A nanobody against a Paraburkholderia DUF6881 domain

The surface we are looking at belongs to a DUF6881 domain-containing protein from Paraburkholderia. The binder, a nanobody, covers a set of strands bearing aromatic and aliphatic side chains, the edge of a helix, and surrounding loops dotted with acidic residues and prolines. Every structure and every verdict on binding here comes from computation, with no experiment behind it.

Here is the target: MRVSDKPGKADGEQKMDEAFQPIYIDVAWTHDFEAEPIRLVSQLDNQRYEVRKLEFFRDGRVGYADGLKSAMGTQLGELPVPPLIEINSDAQFDARIIESTLFNQLWSKHAFGPEA

And here is the starting nanobody: QVQLQESGGGLVQPGGSLRLSCAASGRTFNILSMSWFRQAPGKEREFVATAQWSSDRTFYADSVQGRFTVSRDNAKNTVYLQMNSLKPEDTAVYYCAILESPRKLGLYRYWGQGTQVTVSS

A model of the two together, with the target as the first chain:
Amino acid sequence: MRVSDKPGKADGEQKMDEAFQPIYIDVAWTHDFEAEPIRLVSQLDNQRYEVRKLEFFRDGRVGYADGLKSAMGTQLGELPVPPLIEINSDAQFDARIIESTLFNQLWSKHAFGPEA
Amino acid sequence: QVQLQESGGGLVQPGGSLRLSCAASGRTFNILSMSWFRQAPGKEREFVATAQWSSDRTFYADSVQGRFTVSRDNAKNTVYLQMNSLKPEDTAVYYCAILESPRKLGLYRYWGQGTQVTVSS
């Protein structure tokens, strides 16, 4: 039983585990800056820190980072990512939750390419 | 270190106008945008408007679209918010904030102290 942690819904643990479940987000950012990404796709840990990240640039470059390797200057963020409702309140951003399968497809395509 | 100072708040009647200013000082390179947020007592802080720093793009919350205009003076590292047709629901503390880079930070790192706007009969 998790006494001091986030509670389960019912008192029963009907097959619920304590396992970490990552959150995957896809953030579109509207701007005209040349050096900034137009789309940021991230896997977040349970404290909302980025653990894997893709950045898509207007010219087609794709950066990535996972704490061990990186490309195109991409770095994992140093602060927790805000909740989506906060991100989306800012009209220059459009954020959504995505499935792990979509994230992993993007990651496989861009983070493990021929030159990686 | 970056410091933000808002000014221009006050008491105004419904339908009136106010103009807010926010000046950034200290180490201010790499500003991507300056934005206005507001917070009414007991409510969550909400986005109001953004001026992007090296483009003509501006963004507004739906609740203020058409009534508020954001503008900037890059030489003074200053953003302005012209608020027209003010309503009682615009009553809040207005904060400015700087977006340096969402690539490295969760979004806005630097915030001002706020300026009170009160719209009352």
């Amino acid at each position: 039983m998790r006494v001091s942690d986030k509670p389960g819904k019912a008192d029963g643990e009907q097959k619920m585990d304590e396992a970490f479940q990552p959150i995957y987000i896809d953030v579109a950012w509207t701007h005209d800056f040349e050096a900034e990404p137009i789309r940021l796709v991230s896997q977040l840990d349970n404290q909302r820190y980025e653990v894997r990240k893709l950045e898509f640039f207007r010219d087609g470059r794709v950066g990535y980072a996972d704490g061990l390797k990186s490309a195109m200057g991409t770095q994992l963020g140093e602060l927790p990512v805000p909740p989506l409702i906060e991100i989306n309140s800012d009209a220059q951003f459009d954020a959504r939750i995505i499935e792990s399968t979509l994230f992993n497809q993007l990651w496989s395509k861009h983070a493990f390419g021929p030159e990686a | 270190q970056v410091q933000l100072q808002e000014s221009g708040g006050g008491l105004v009647q419904p339908g009136g106008s106010l103009r807010l200013s926010c000046a950034a000082s200290g180490r201010t390179f790499n500003i991507l945008s300056m934005s206005w947020f507001r917070q009414a007592p007991g409510k969550e802080r909400e986005f109001v408007a953004t001026a992007q720093w090296s483009s003509d793009r501006t963004f507004y919350a739906d609740s203020v679209q058409g009534r508020f205009t954001v503008s900037r003076d890059n030489a003074k590292n200053t953003v302005y918010l012209q608020m027209n047709s003010l309503k009682p629901e615009d009553t809040a503390v207005y904060y400015c904030a700087i977006l340096e880079s969402p690539r490295k930070l969760g979004l806005y790192r630097y915030w001002g102290q706020g300026t009170q706007v009160t719209v009352s009969s």

Numbering runs sequentially along each chain, rather than by an antibody scheme. At the outset, the nanobody's CDR3 reaches across the strands around target W29, CDR2 meets the loop from target T30 to F33, and framework F47 rests on target S89, D90 and A91. Mutations are always in the nanobody, and each step is made on the best design so far, the incumbent.

We begin with R57S and K104W. In CDR2, R57 lies along target T30, H31 and D32, forming a salt bridge with D32, while K104 in CDR3 only grazes the target loop from Q75 to L79. The pair is expected to weaken binding. W104 settles against target G77, E78 and L79, but S57 has no lasting contact, and the nanobody's L107 leaves target I87 and F93 for L79. We cannot say which mutation is responsible, and neither is kept.

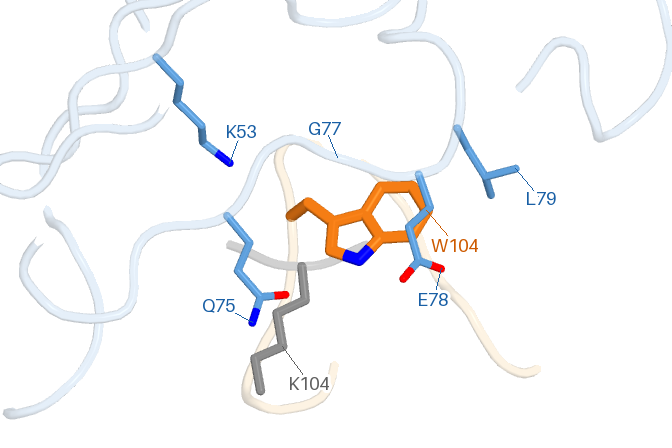
K104W is shown with target K53, Q75, G77, E78 and L79, with the old side chain gray, the new one orange and target residues blue, as in all the close-ups. In every panel, a dashed line is a polar contact in that particular model; the discussion ignores those that don't recur across predictions.

Next come S54M in CDR2 and P102F and G106F in CDR3. S54 brushes target F33, P102 sits on target W29 and F93, and G106 skims target L79, P80 and P82. This variant looks like a better binder than the incumbent. M54 now leans on target F33, F102 extends its reach to target V27, L40 and I87, and F106 spreads over target E50, G77 and L79 through P82. Larger side chains plausibly bury nonpolar surface that the small ones left open. All three go forward.

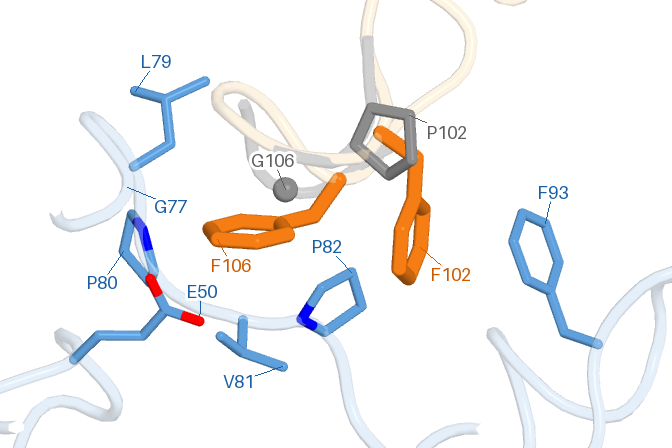
G106F and P102F appear with target E50, G77, L79, P80, V81, P82 and F93.

Now we combine R57S, F102L and F106D, changing the arginine paired with target D32, the ring in the hydrophobic patch around target W29, and the ring on the loop around target P80. Probably, this leaves the nanobody binding much less tightly. The pose moves, S57 contributes no contact, and L102 misses target V27 and I87. D106 hydrogen-bonds to the backbone of target E78 and L79, but brings its negative charge close to E78. Repulsion and thinner packing may both contribute.

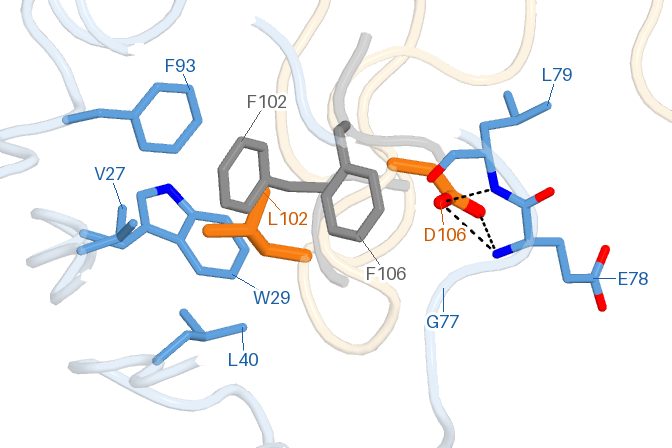
F106D and F102L are drawn with target V27, W29, L40, G77, E78, L79 and F93.

The following step pairs F59L with F102I. F59, in CDR2, covers target T30, A91 and Q92, and F102 occupies its hydrophobic patch. These mutations are expected to weaken binding. L59 falls short of target T30, and I102 of target V27 and I87. Both remain hydrophobic, which suggests that size and shape matter too, at one site or both.

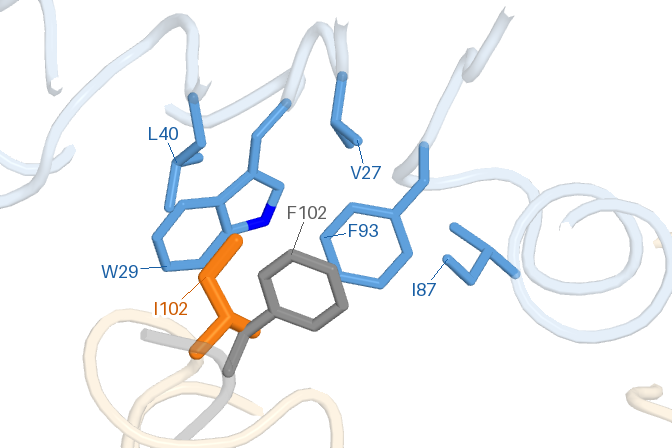
F102I is seen against target V27, W29, L40, I87 and F93.

We turn to L105E and L107R, at CDR3 leucines that both touch target L79. The variant looks like a stronger binder than the incumbent. Both new side chains still pack against L79, and R107 adds a hydrogen bond to the backbone of target P80. Arginine may suit this spot because its long stem can pack while its tip reaches a carbonyl. Both mutations join the incumbent.

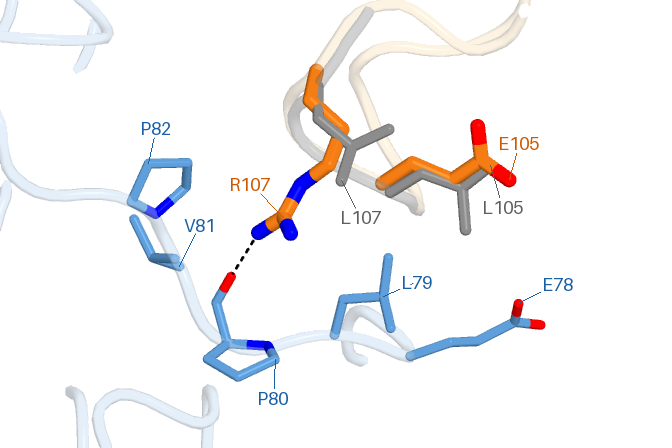
L107R and L105E are shown beside target E78, L79, P80, V81 and P82.

R107L then reverses one of those mutations, replacing the arginine that touches target L79 and P80. The likely result is looser binding. L107 rests on target P82 instead, and the backbone hydrogen bond disappears. Since this mutation comes alone, we can infer that arginine is preferred to leucine here, and it stays.

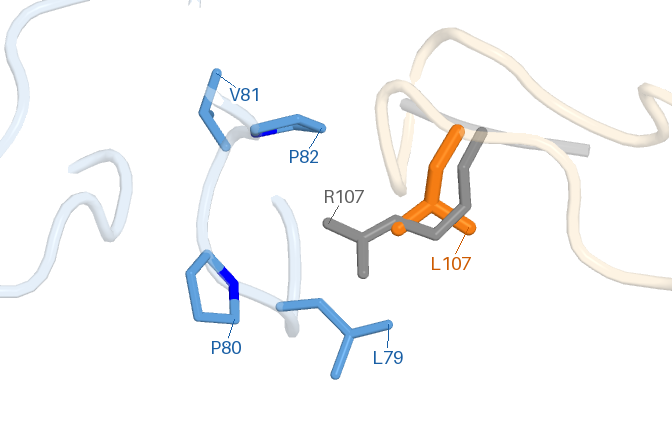
R107L appears with target L79, P80, V81 and P82.

Consider R103K with F106P. In CDR3, R103 packs against target P37, forms a salt bridge with target E55, and hydrogen-bonds through its backbone to target K53. F106 currently touches target E50, G77, V81 and P82. Together the mutations are expected to weaken binding sharply. K103 keeps the same partners but loses the salt bridge, and P106 holds only target V81 and P82. Either loss could matter, as could proline's constraint on the loop.

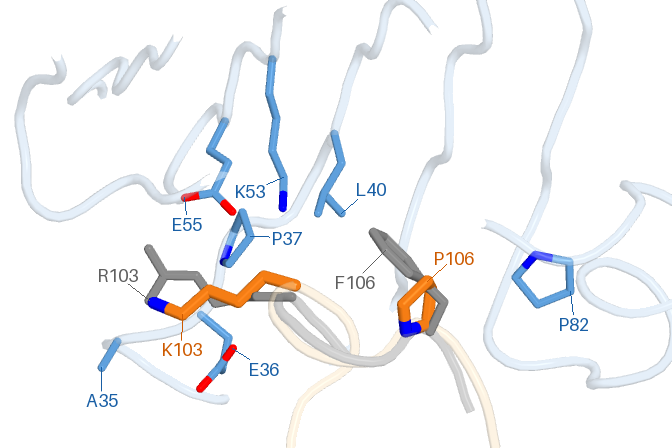
R103K and F106P are drawn among target A35, E36, P37, L40, K53, E55 and P82.

With R57S, F102P and F106G, we alter the arginine on target D32 and return the rings on the target's W29 patch and P80 loop to their starting residues. This looks like a far poorer binder than the incumbent. S57 manages a hydrogen bond to target D32, but P102 touches only target W29 and F93, and G106 has no stable contact. Lost nonpolar burial is a likely cause.

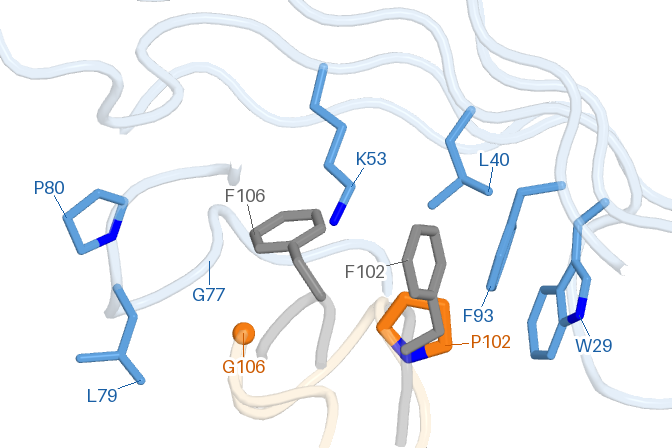
F102P and F106G are shown with target W29, L40, K53, G77, L79, P80 and F93.

Q52S takes us to CDR2, where Q52 hydrogen-bonds to target Q92 and the backbone of target T30, and packs against target H31 and F33. Probably, the mutation leaves the nanobody holding on less tightly. S52 merely brushes F33, and seems too short to link the two target loops as glutamine does.

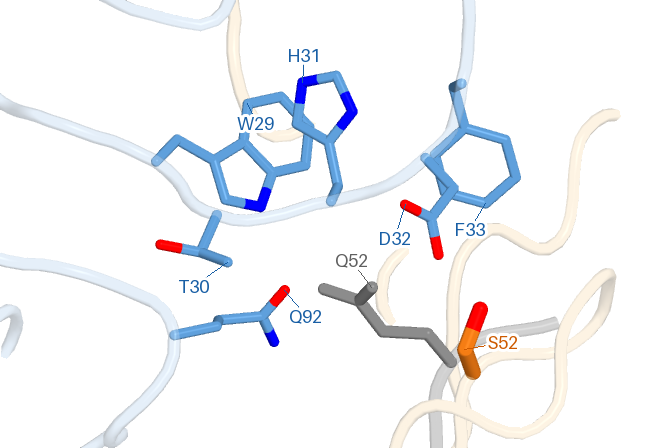
Q52S is seen with target W29, T30, H31, D32, F33 and Q92.

F102K puts a lysine in place of the ring touching target V27, W29, L40 and F93. It is expected to weaken binding greatly. K102 finds no steady partner, and the nanobody shifts, with its R103 and K104 forming new salt bridges to target E78 and E36, respectively. Burying a charge in that patch is presumably too costly, and the new bridges do not appear to compensate.

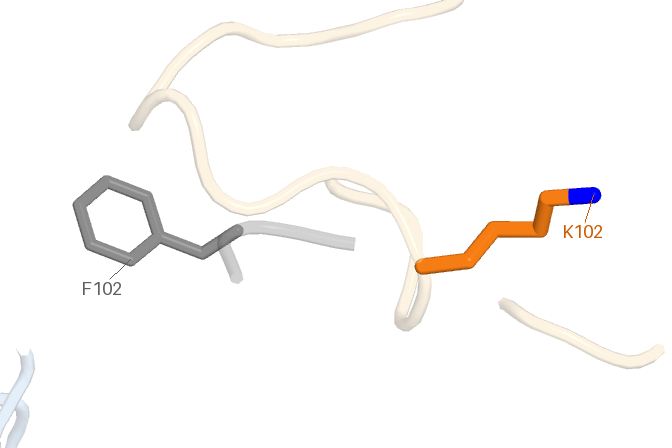
F102K is shown with the old binder laid onto the new pose, and no target residue is near enough to draw.

F102P changes that same ring on the target's W29 patch, restoring the starting proline and nothing else. The variant looks like a much worse binder than the incumbent. P102 keeps target W29 and F93 but misses V27 and L40, and the nanobody's F106 loses target E50 and G77. This isolates the value of F102, which seems to fill the patch and may also position the rest of CDR3.

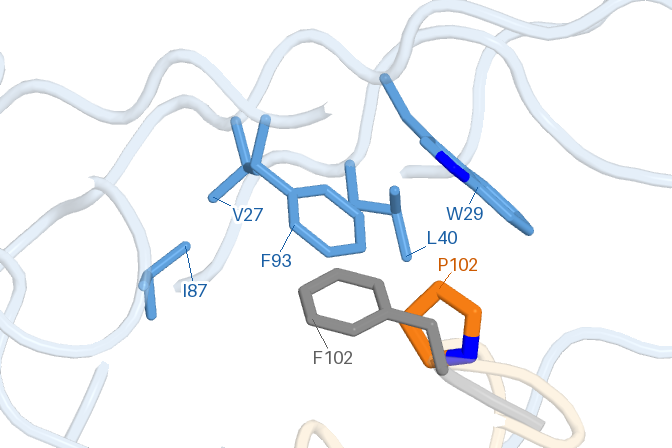
F102P appears against target V27, W29, L40, I87 and F93.

Next we take S33L, R103S and R107K. S33, in CDR1, is in faint contact with target Q92, R103 bridges to target E55, and R107 bonds to the backbone of target P80. The combination probably loosens binding. L33 packs against Q92, but S103 retains only the backbone bond to target K53, and K107 only the packing on target L79. The nanobody's Y108 also loses its bond to Q92. The missing polar contacts may explain the result, though we cannot rank them.

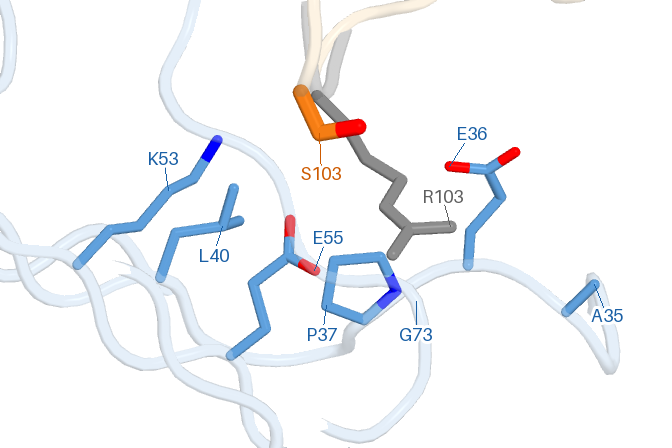
R103S is drawn with target A35, E36, P37, L40, K53, E55 and G73.

F102S and Y108I both replace CDR3 aromatics, one on the target's W29 patch and the other hydrogen-bonded to target D90 and Q92. We expect them to weaken binding substantially. Neither new residue keeps a steady hold on the target. Serine likely offers too little nonpolar surface, and isoleucine has no hydroxyl to stand in for tyrosine's.

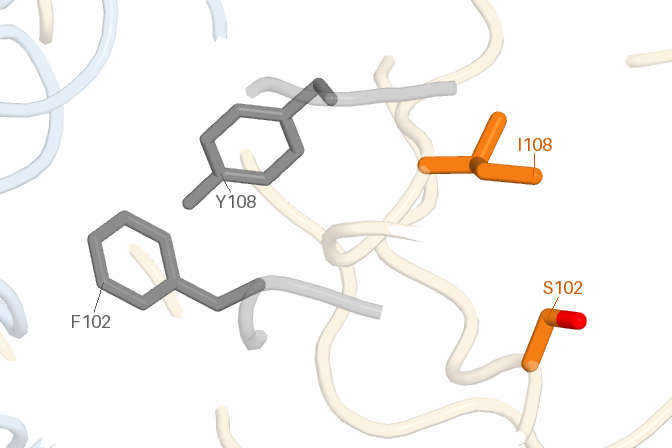
F102S and Y108I are shown with the old binder laid onto the new pose, with no target residue close enough to appear.

L99F enlarges a CDR3 residue that only lightly touches target W29, Q92 and F93. This variant looks like a weaker binder than the incumbent. F99 does pack against W29 and F93, but the pose changes and the nanobody's F102 loses target V27 and W29. The two phenylalanines may be competing for the same surface.

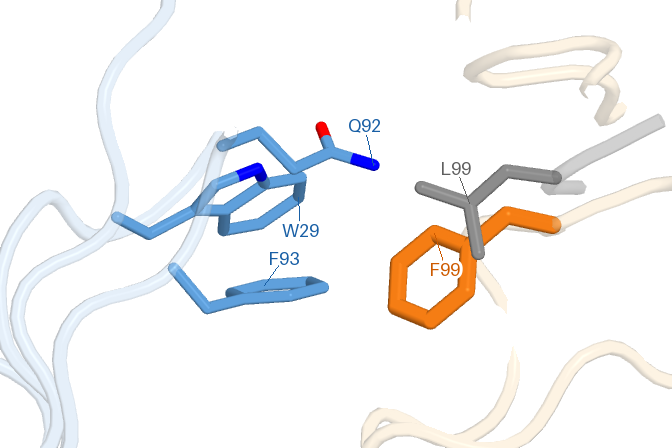
L99F is seen beside target W29, Q92 and F93.

R57G removes the side chain that lies along target T30, H31 and D32 and makes the salt bridge to D32. Probably, it leaves the nanobody binding more tightly. G57 has no steady contact itself, but elsewhere M54 packs on target F33, S55 trades a hydrogen bond to target D32 for packing, and F102 reaches target I87. The contacts do not fully explain this, although glycine's flexibility might let CDR2 settle differently. R57S never came alone, so we cannot tell whether serine would do the same. R57G goes forward.

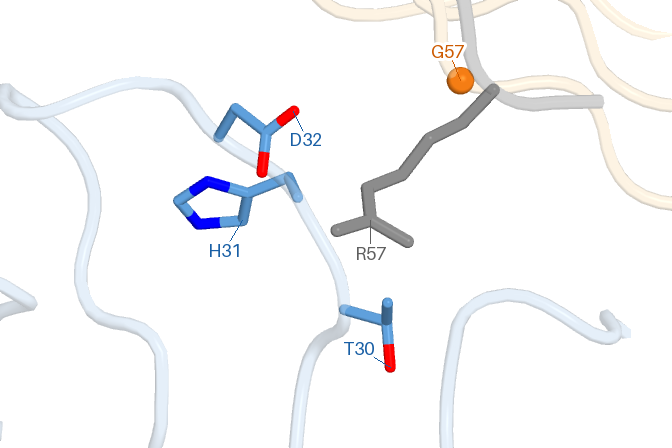
R57G appears with target T30, H31 and D32.

Now we try L32M, K104P and F106L. L32, in CDR1, rests on target W29 and E36, K104 makes a backbone-to-backbone hydrogen bond with target E78, and F106 covers target E50, G77 and L79 through P82. The set is expected to weaken binding severely. M32 adds target H31 and F33, but the pose shifts. P104 makes only glancing contacts, L106 moves to target V27, I87 and F93, and F102 loses target W29 and L40. Proline, rigid and lacking an amide hydrogen, may help to unseat the loop.

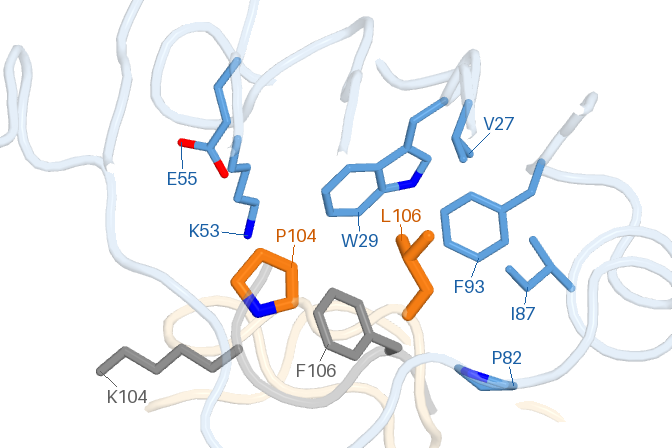
F106L and K104P are drawn with target V27, W29, K53, E55, P82, I87 and F93.

L32S changes only the leucine lying on target W29 and E36. The variant looks like a far weaker binder than the incumbent. S32 scarcely reaches W29, and some packing by the nanobody's S55, K104 and F106 also disappears. Covering that tryptophan from CDR1 apparently helps seat the wider interface.

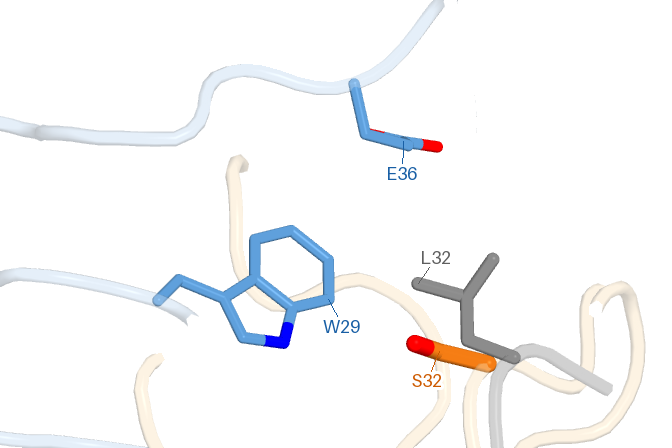
L32S is shown next to target W29 and E36.

Q52N and R107Y alter the glutamine linking target T30 and Q92 and the arginine bonded to the backbone of target P80. In all likelihood, they leave binding much looser. N52 turns to target D32 and F33, while Y107 packs on target P82. The original hydrogen bonds are gone at both sites, consistent with each needing a long polar side chain.

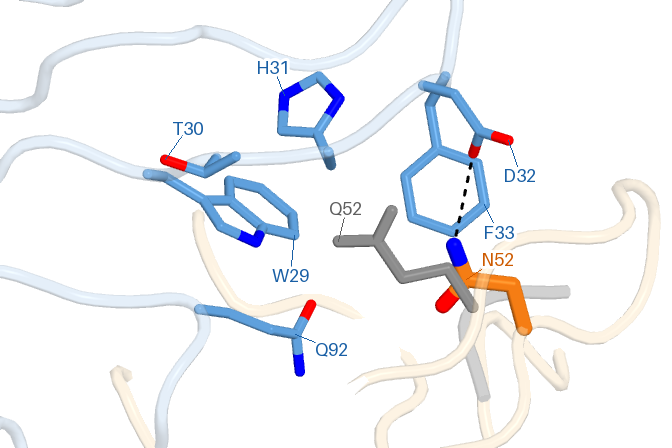
Q52N is seen with target W29, T30, H31, D32, F33 and Q92.

Then we have M54Q and E105L. M54 leans on target F33, and E105 touches target L79 while sitting near the like charge of target E78. The pair is expected to weaken binding markedly. Q54 still packs on F33, whereas L105 has no lasting contact. Glutamine may be a poorer partner for the ring, but the contacts do not account for so large a drop.

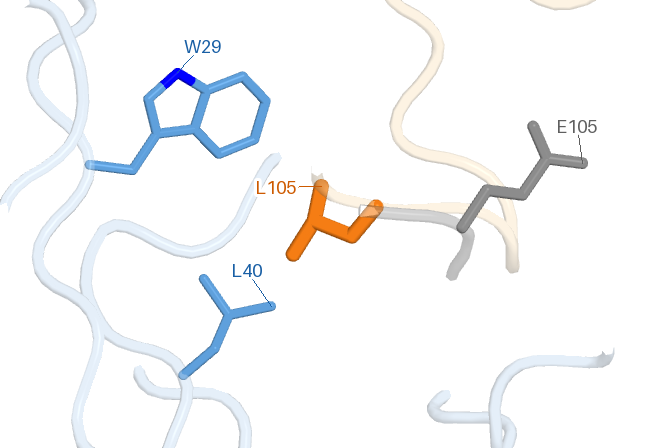
E105L is shown with target W29 and L40, with the old binder laid onto the new pose.

That leaves the design made by R57G as the best overall. It carries S54M, R57G, P102F, L105E, G106F and L107R, has a confidently modelled interface, and is predicted to bind far better than the start.

Here is its sequence: QVQLQESGGGLVQPGGSLRLSCAASGRTFNILSMSWFRQAPGKEREFVATAQWMSDGTFYADSVQGRFTVSRDNAKNTVYLQMNSLKPEDTAVYYCAILESFRKEFRYRYWGQGTQVTVSS

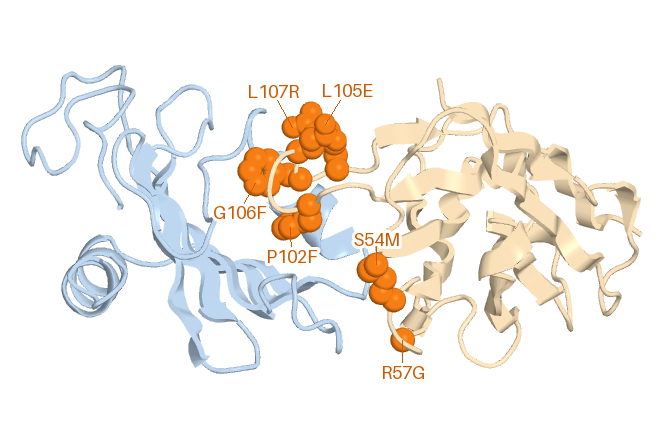
The whole final complex has the target in pale blue and the nanobody in pale orange, with side chains that differ from the start as orange spheres.

So what does this target want from a binder? The predictions favor, most clearly, phenylalanine at nanobody position 102, filling the patch of target V27, W29, L40, I87 and F93, with leucine at 32 also covering W29. They favor long polar side chains at 52 and 107: glutamine to link target T30 and Q92, and arginine to reach the backbone of target P80. At 57, they prefer glycine to arginine, despite the lost salt bridge.

Other preferences rest on mutations made in groups and are less certain. The favored design has F106 across the target's P80 loop, R103 paired with target E55, Y108 bonded to target D90 and Q92, M54 on target F33, F59 on target T30, A91 and Q92, and E105 beside target L79. The predictions argue against a charged or small residue at 102, shortened side chains at 32 or 52, and a competing ring at 99. More tentatively, they discourage an acid at 106 and prolines at 104 or 106.